# A nanobody interface on a Sporomusaceae DUF6036 protein

The surface that this nanobody (VHH) covers on the DUF6036 domain-containing protein from Sporomusaceae is built from several helices and neighbouring loops. It mixes aromatic side chains with charged ones, many of them acidic.

Target sequence: MDSRAKIVLAAQIEDPLKRQMRVAAIIATELEQKGTQAVLVGGSAVEFYTVANYLTRDIDFVVTKPDHIGEVMTGLGFKNDSGTWYLPEYQQVVVEFPKGPLDGSWERVQKVIGPDGTSVNIISVEDILIDRASGIRFWNDPDEWVKYIMVGNYDRIDWEYLEQRARDLQCDAVIQTSKEWAKEKREIFRQDSGDLQAEAEKKS

Starting nanobody sequence: EVQLVESGGGLVQPGRSLTLSCAASGFNFRITIMGWYRQAPGKQRELVAAILRRITFYADSVKGRFTISRDNAKNSIYLQMNSLRPEDTALYYCAANVISDRKYYWGQGTQVTVSS

This is the structural model for those sequences.
Amino acid sequence: MDSRAKIVLAAQIEDPLKRQMRVAAIIATELEQKGTQAVLVGGSAVEFYTVANYLTRDIDFVVTKPDHIGEVMTGLGFKNDSGTWYLPEYQQVVVEFPKGPLDGSWERVQKVIGPDGTSVNIISVEDILIDRASGIRFWNDPDEWVKYIMVGNYDRIDWEYLEQRARDLQCDAVIQTSKEWAKEKREIFRQDSGDLQAEAEKKS
Amino acid sequence: EVQLVESGGGLVQPGRSLTLSCAASGFNFRITIMGWYRQAPGKQRELVAAILRRITFYADSVKGRFTISRDNAKNSIYLQMNSLRPEDTALYYCAANVISDRKYYWGQGTQVTVSS
Repeated sequence: MDSRAKIVLAAQIEDPLKRQMRVAAIIATELEQKGTQAVLVGGSAVEFYTVANYLTRDIDFVVTKPDHIGEVMTGLGFKNDSGTWYLPEYQQVVVEFPKGPLDGSWERVQKVIGPDGTSVNIISVEDILIDRASGIRFWNDPDEWVKYIMVGNYDRIDWEYLEQRARDLQCDAVIQTSKEWAKEKREIFRQDSGDLQAEAEKKS
Repeated sequence: EVQLVESGGGLVQPGRSLTLSCAASGFNFRITIMGWYRQAPGKQRELVAAILRRITFYADSVKGRFTISRDNAKNSIYLQMNSLRPEDTALYYCAANVISDRKYYWGQGTQVTVSS
């Protein structure tokens, strides 16, 4: 089955996580065939790390070689509107390519595993935290998303790496303030996650 | 279009209670950080409370007195304000922090006045 047909089938999937994961995986595979790696960043990564099992609309990719984006996306049937790639018949499928290079460590890039076993690369939780903390420090962005990423991932974060990178980039005060908040709230988050897991198991 | 409509403000005596409501539309409510901010005359707007799912945040000045809640079926958040004090007098704003937008959206505000 050619990749354009795969995209059309994926876009018809009702479950948003399965749909977005399969679409993202198809796009990443086509980019890899052109020698380009793609990594989920931005709002996609924030959504993944905060609201668990949601990847609902925009797919945000940073790629290593942007020259092939147009060829790949057009070949898959996407149209471009001012840098945003969309499928005309499936408005829930939107893809953007923020300017690279990856602001973070390729060695720390993780995999998102979808419910059907598909996978896509994602920026590390530490590096998306640095991206958002820099926005708070230098552009006065809202600070709540850093706090919610931290509370949901507190025990898996490599704090030594994160804190050193934050010092190097002069956003360490934001990181420390948010760490103190997240440490206080993390037990509430664990209980909330456990209750949602128990509810999901009852329905399955 | 993002719309946030506050209600429930008014004049109340110190020590009394008031409930604010905010109805939201134009975005994915369930995955948006919702909150209440307030601004007294001559002061900066400040966070009162925020909520995403079951995780809440409160300013120190209101902890134990105010409770934020959300109703996903009604796309609404509420602020229960107990033991009101004159220093709680402010214009109260509903706020939405939508995941991909890197900014706040604001309602028009509802006035709360705590006076003898």

All structures are modelled, and every binding outcome is a prediction drawn from those models rather than a measurement. Residues are numbered sequentially along each chain, not by an antibody scheme. Every change is made in the binder, and each variant is built on and compared with the parent, the best design up to that point.

## The central aromatic surface and its rim

The first variant is I33->Y + F57->I + N97->R + Y104->N. In the starting binder, I33 of CDR1 rests on target E144, W145 and Y148, and F57 of CDR2 on W181. In CDR3, N97 hydrogen-bonds to target E144 and W145, and Y104 to E144. The variant is predicted to bind far more loosely than the parent. It has no reliable pose, perhaps because tyrosine and arginine crowd the surface around W145.

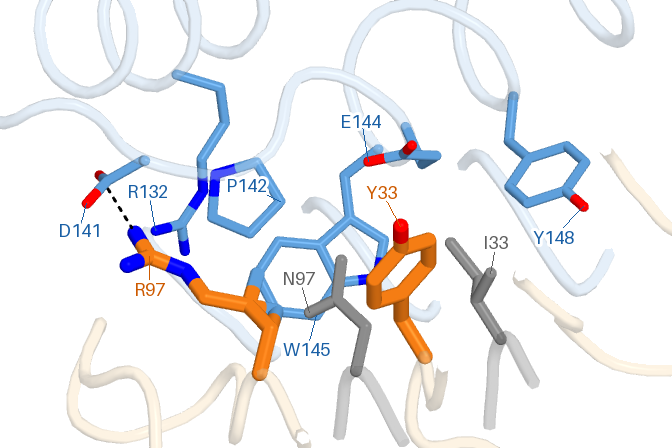
N97->R and I33->Y near target E144, W145 and Y148, with old side chains gray, new ones orange and target residues blue. Here and below, any dashes link polar atoms that lie close in one sampled model; the text goes by what most predictions agree on, which may be fewer bonds.

In R54->K + F57->I + S100->G + Y104->F, the outgoing R54 pairs with target D192 and D195, F57 touches W181, S100 has no steady partner, and Y104 lies on P142 and E144. Predicted affinity rises, and this variant becomes the parent. K54 keeps the D195 salt bridge, I57 reaches Y148 as well as W181, and F104 stays in place without a hydrogen bond. Glycine may let CDR3 settle closer, since binder I99 gains a backbone hydrogen bond to target R57, but no change is tested alone.

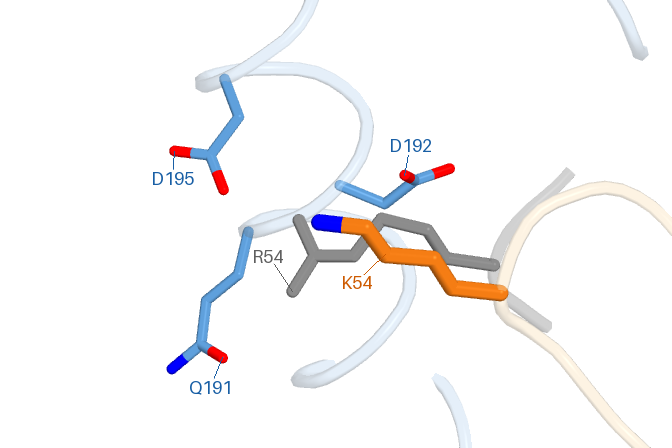
R54->K beside target D192 and D195.

I55->V + I99->P alters two isoleucines, the first lying against target Y148, W181, I188 and F189, the second against V46, E47, R57 and W145. Modelled binding worsens sharply. Both positions keep their backbone hydrogen bonds, but V55 loses I188 and P99 packs against W145 alone. Reduced burial is a plausible cause, although the cost cannot be divided between the changes.

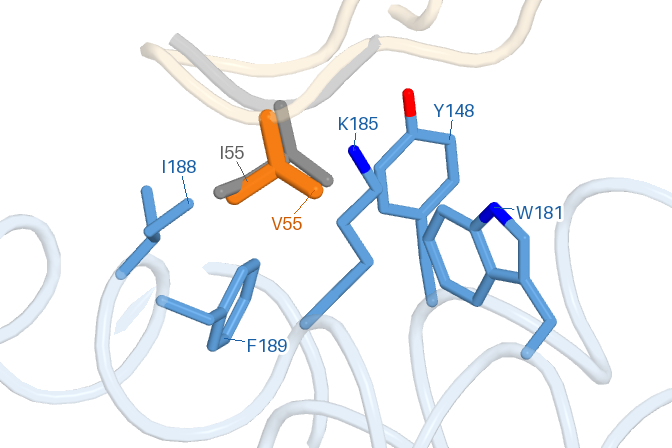
I55->V among target Y148, W181, I188 and F189.

I33->L + G100->S reshapes the side chain resting on target E144, W145 and Y148 and replaces a glycine that grazes G43, R57 and R132. The prediction is much worse, with no dependable placement of the binder. Leucine has the volume of isoleucine but branches farther out, so its shape, or the loss of glycine's backbone freedom, may be responsible.

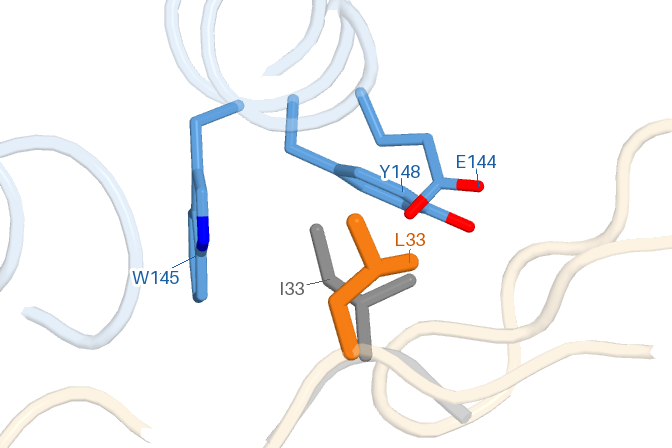
I33->L, laid onto the parent's pose, with target E144, W145 and Y148.

I55->V + I57->F + N97->S + G100->S changes both CDR2 isoleucines that meet target Y148 and W181, the asparagine bonded to E144 and W145, and the glycine near R132. Against the parent, it loses heavily on predicted affinity. No trustworthy pose emerges, so contacts cannot explain the result.

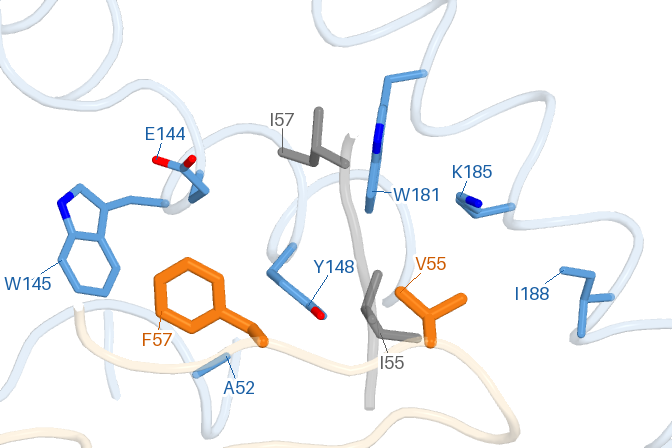
I55->V and I57->F near target Y148, W181 and I188.

In I31->V + I33->V + A50->Y + K103->Y, the original I31 touches target V51 and Y54, and I33 sits on E144, W145 and Y148. A50 only brushes E144 and Y148, as K103 does P142. The complex is expected to be far less stable, and its geometry is unresolved. Tyrosine may need more room than binder position 50 offers, which would obscure any effect of the valines.

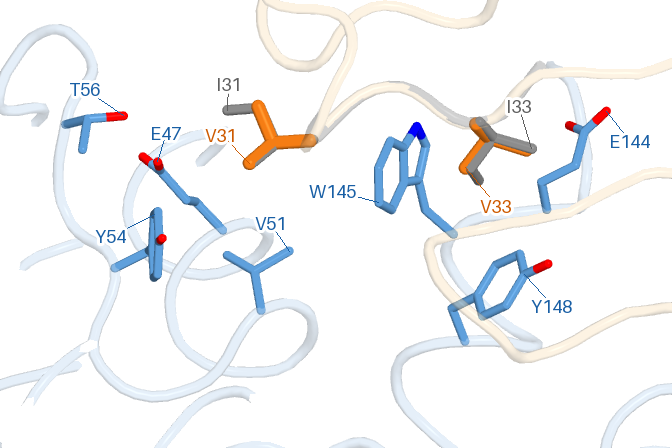
I33->V and I31->V with target V51, Y54, W145 and Y148.

## CDR3 and the flanking CDR2 contacts

Y58->D + N97->L + I99->P + K103->H removes the asparagine that hydrogen-bonds to target E144 and W145 and the isoleucine against V46, E47, R57 and W145. Binder Y58 and K103 make little or no contact. Binding is predicted to be tighter, and all four changes are carried forward. L97 lies on target P142 and W145, while P99 meets E47 and W145 and retains the backbone bond to R57. D58 and H103 stay peripheral, and binder R30 and T56 gain hydrogen bonds to target Y54 and K185, respectively. Leucine may suit the nonpolar rings of P142 and W145, and proline may stiffen the loop, though neither effect is isolated.

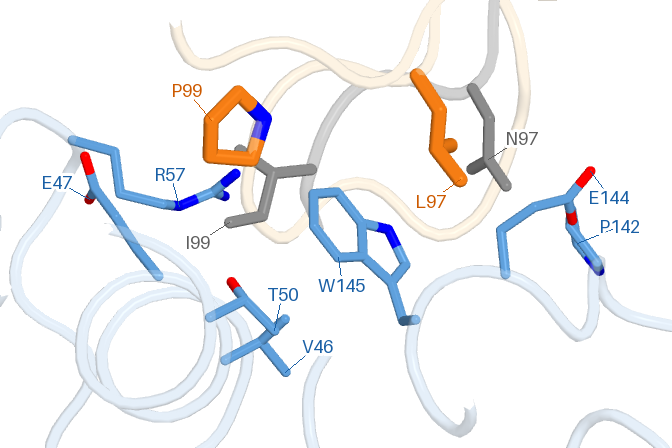
I99->P and N97->L beside target E47, R57, P142 and W145.

I31->N + I57->Y + R102->H + F104->H spans all three loops. I31 touches target Y54, I57 meets E144, K147, Y148 and W181, R102 forms salt bridges with D131 and D141, and F104 covers P142 and E144. Computed affinity falls steeply. The binder shifts, N31 forms a backbone bond with target N53, Y57 retains only K147, and neither histidine finds a steady partner. Shorter than arginine and mostly uncharged, H102 probably cannot hold the two aspartates.

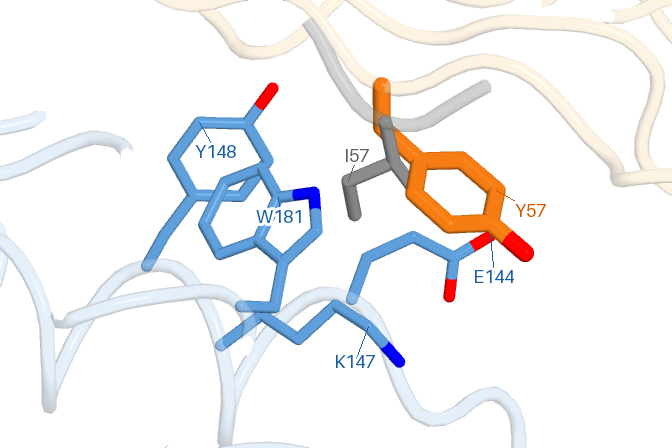
I57->Y with target E144, K147, Y148 and W181.

With L97->I + F104->M, the residues replaced both touch target P142, the leucine also meeting W145 and the phenylalanine E144. Predicted binding worsens. I97 picks up E144 as M104 lets it go, while binder D101 loses its backbone bond to target W145 and R30 its bond to Y54. Isoleucine's branch next to the backbone may displace the loop.

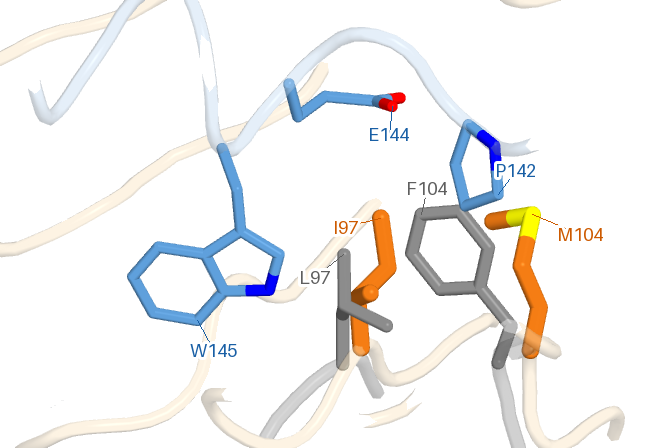
L97->I and F104->M by target P142, E144 and W145.

L52->R + R53->Y replaces a leucine that lies against target Y148, with a backbone hydrogen bond to it, and an arginine that pairs with D192 and touches L196. The computed verdict is far worse, and no credible pose is found. Placing a charge against an aromatic surface while removing a salt bridge could account for this.

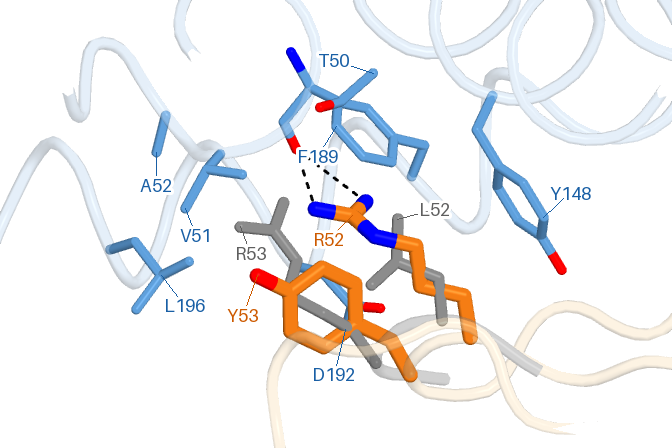
R53->Y and L52->R near target Y148, D192 and L196.

In A50->K + L52->V + L97->M + D101->V, the parent's A50 and L52 adjoin target Y148, L97 covers P142 and W145, and D101 pairs with R57 and has a backbone bond to W145. The variant loses to the parent on predicted affinity by a wide margin. Its pose is uncertain, but lysine, like tyrosine, may be too large for position 50.

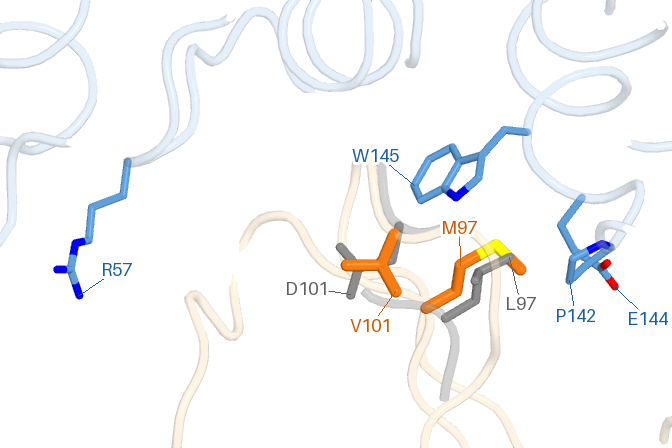
L97->M and D101->V with target R57, P142 and W145.

G100->L + R102->I puts aliphatic side chains where glycine skims target G43, V46, R57, R132 and W145 and arginine bridges D131 and D141. With these changes, the complex is expected to be much less stable. The binder cannot be placed reliably. Leucine probably overfills a narrow space, and isoleucine cannot form salt bridges.

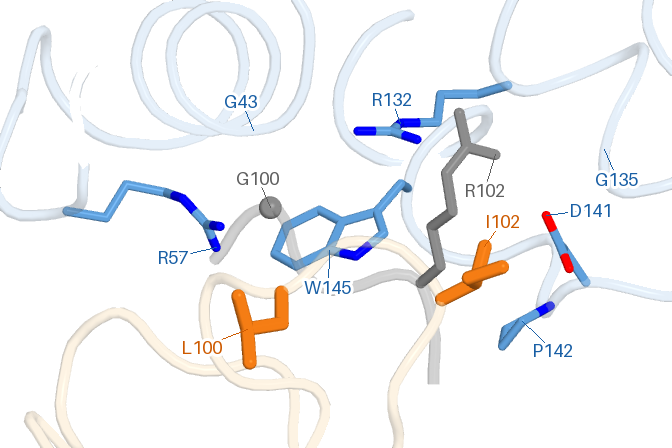
R102->I and G100->L, laid onto the parent's pose, near target R57, R132 and D141.

I57->F + L97->S + G100->S + F104->R alters the isoleucine on target E144, K147, Y148 and W181, the glycine near R132, and the leucine and phenylalanine that share P142. Binding is predicted to be looser. S97 hydrogen-bonds to E144 and W145, R104 forms salt bridges with D143 and E144, and F57 meets W181 and K185. The new polar bonds may not repay the cost of shedding water, especially as binder R30, Y37 and T56 lose theirs.

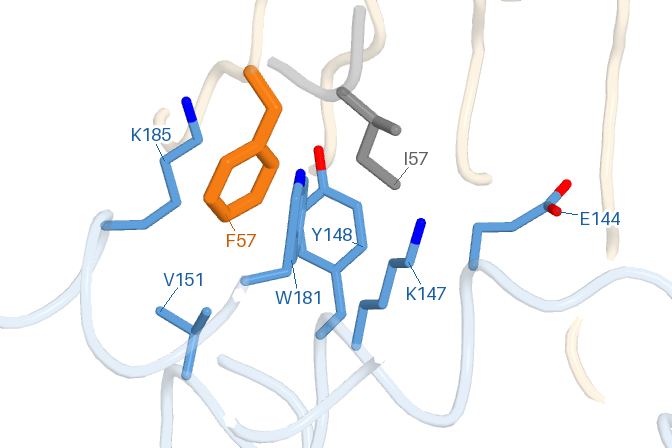
I57->F among target Y148, W181 and K185.

D101->S + F104->N gives up an aspartate bonded to target R57 and W145 and a ring lying on P142 and E144. Modelled affinity increases, making this the new parent. S101 only grazes W145, and N104 P142. Elsewhere, binder L52 regains contact with target W145, L97 adds E144, and N28 replaces R30 in bonding to Y54. The new side chains' own contacts do not explain the gain, though they may allow other residues to seat better.

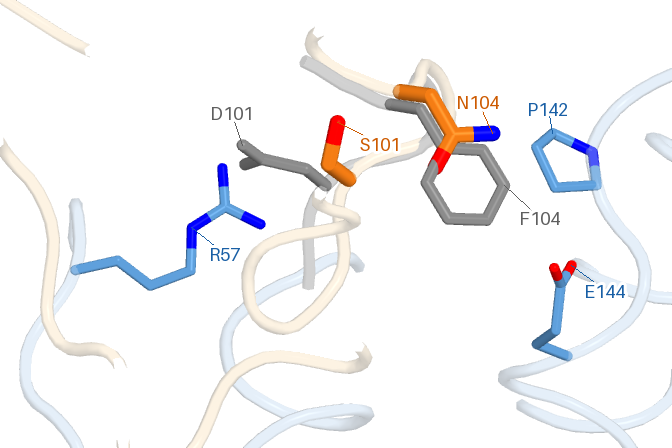
D101->S and F104->N near target R57, P142 and E144.

## The helical face around target Y148 and W181

In I57->F + V98->P + G100->S + S101->L, I57 starts against target E144, K147, Y148 and W181. V98 and G100 have backbone bonds to W145 and R132, respectively, and S101 brushes W145. Predicted binding deteriorates greatly. F57 touches only K147 and W181, P98 keeps its bond, and L101 leans on R132, to which S100 has no bond. Binder L97 also stops packing against W145, suggesting a less favourable CDR3 conformation.

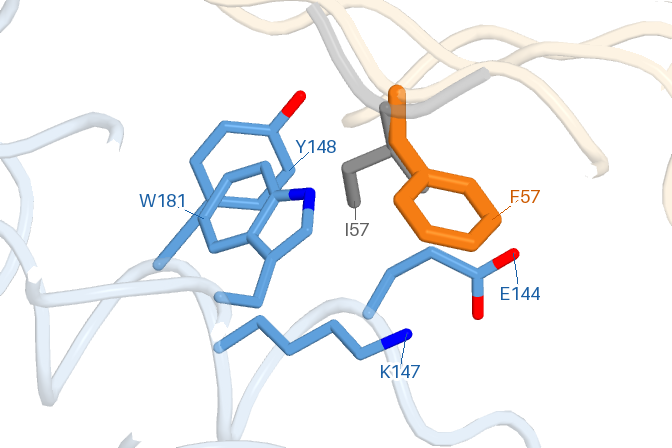
I57->F beside target K147, Y148 and W181.

N28->Y + I33->Y + I55->D + L97->V affects the hydrogen bond to target Y54, the packing of I33 and L97 around W145, and the seat of I55 among Y148, W181, K185 and F189. The prediction is far worse, without a well-defined pose. Burying aspartate among aromatic rings is probably costly, and tyrosine at position 33 may again be too bulky.

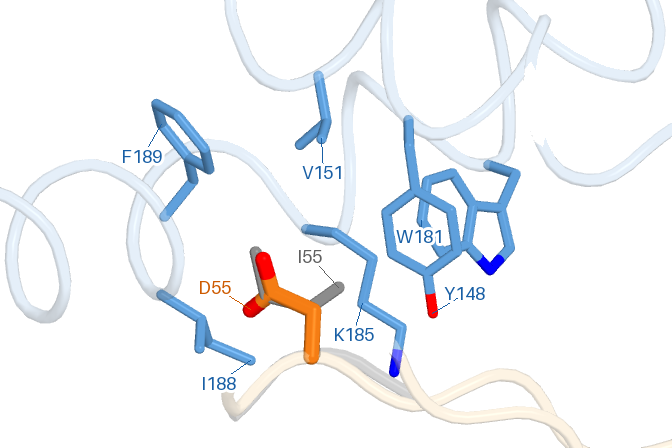
I55->D, laid onto the parent's pose, with target Y148, W181, K185 and F189.

I31->Y + I55->R + I57->W + G100->W enlarges the residue on target V51 and Y54, both isoleucines on Y148 and W181, and the glycine bonded to R132. This variant trails the parent badly in computed affinity. No convincing complex is modelled, and crowding, perhaps most severe where tryptophan replaces glycine, is a reasonable explanation.

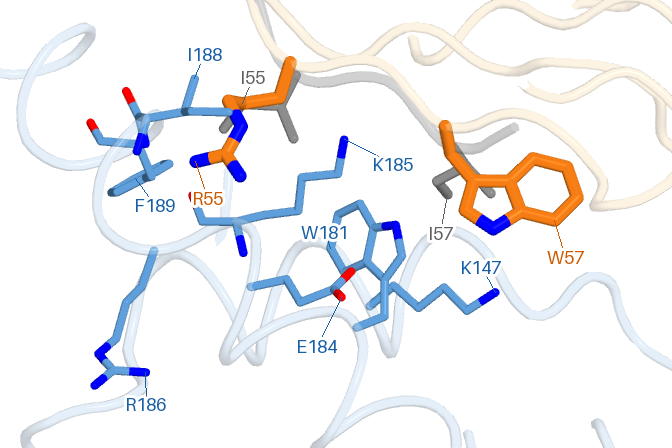
I55->R and I57->W, laid onto the parent's pose, near target K147, W181 and F189.

I33->V + I57->F shortens the side chain on target E144, W145 and Y148 and enlarges the one on E144, K147, Y148 and W181. The complex is predicted to be more stable, and both changes are kept. Each position releases Y148 but holds its other partners. Binder L97 gains a backbone bond to target W145 and P99 reaches V51, although N28, Y37 and L52 lose hydrogen bonds. Since both changes also occur in unsuccessful variants, their value probably depends on context, with valine perhaps letting the binder accommodate the ring.

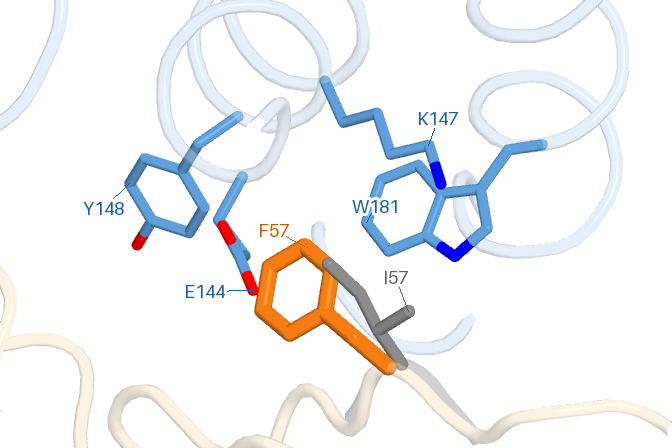
I57->F against target E144, K147, Y148 and W181.

## The interface as a whole

This last variant is the best design overall, with predicted binding far better than that of the starting nanobody.

Final nanobody sequence: EVQLVESGGGLVQPGRSLTLSCAASGFNFRITVMGWYRQAPGKQRELVAAILRKITFDADSVKGRFTISRDNAKNSIYLQMNSLRPEDTALYYCAALVPGSRHNYWGQGTQVTVSS

It carries I33->V + R54->K + Y58->D + N97->L + I99->P + S100->G + D101->S + K103->H + Y104->N, with position 57 back at its original phenylalanine.

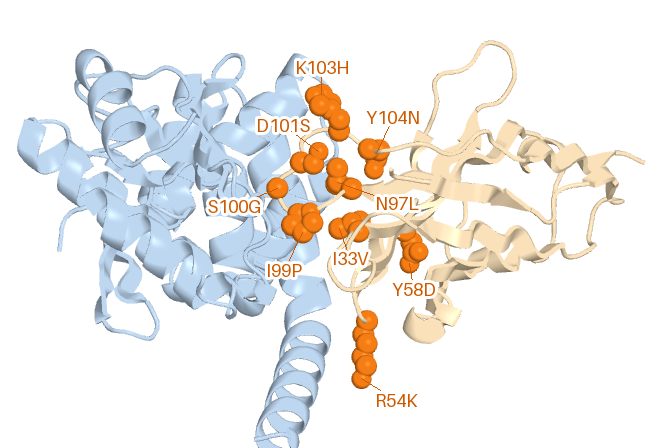
The final complex, with the target pale blue, the binder pale orange and side chains that differ from the start as orange spheres.

Because every variant combines changes, preferences at single positions remain inferences. The predictions favour compact nonpolar side chains around target W145, supplied by binder V33, L52, L97 and P99, with I31 nearby on target V51 and Y54. They favour isoleucine at binder position 55, against target W181, I188 and F189, and phenylalanine or isoleucine at 57, depending on the accompanying residues. Positive charge suits the acidic edges, where binder R53 and K54 meet target D192 and D195, and R102 bridges D131 and D141. Binder positions 50 and 100 appear best kept as alanine and glycine, while modest polar residues suffice at 101 and 104.

The predictions argue against bulk at binder positions 33, 50 and 100, charge at 52 and 55, and removal of R53 or R102. Extra polar bonds alone are no assurance of improvement. What the models favour is a closely fitting nonpolar centre with basic residues at its acidic margins.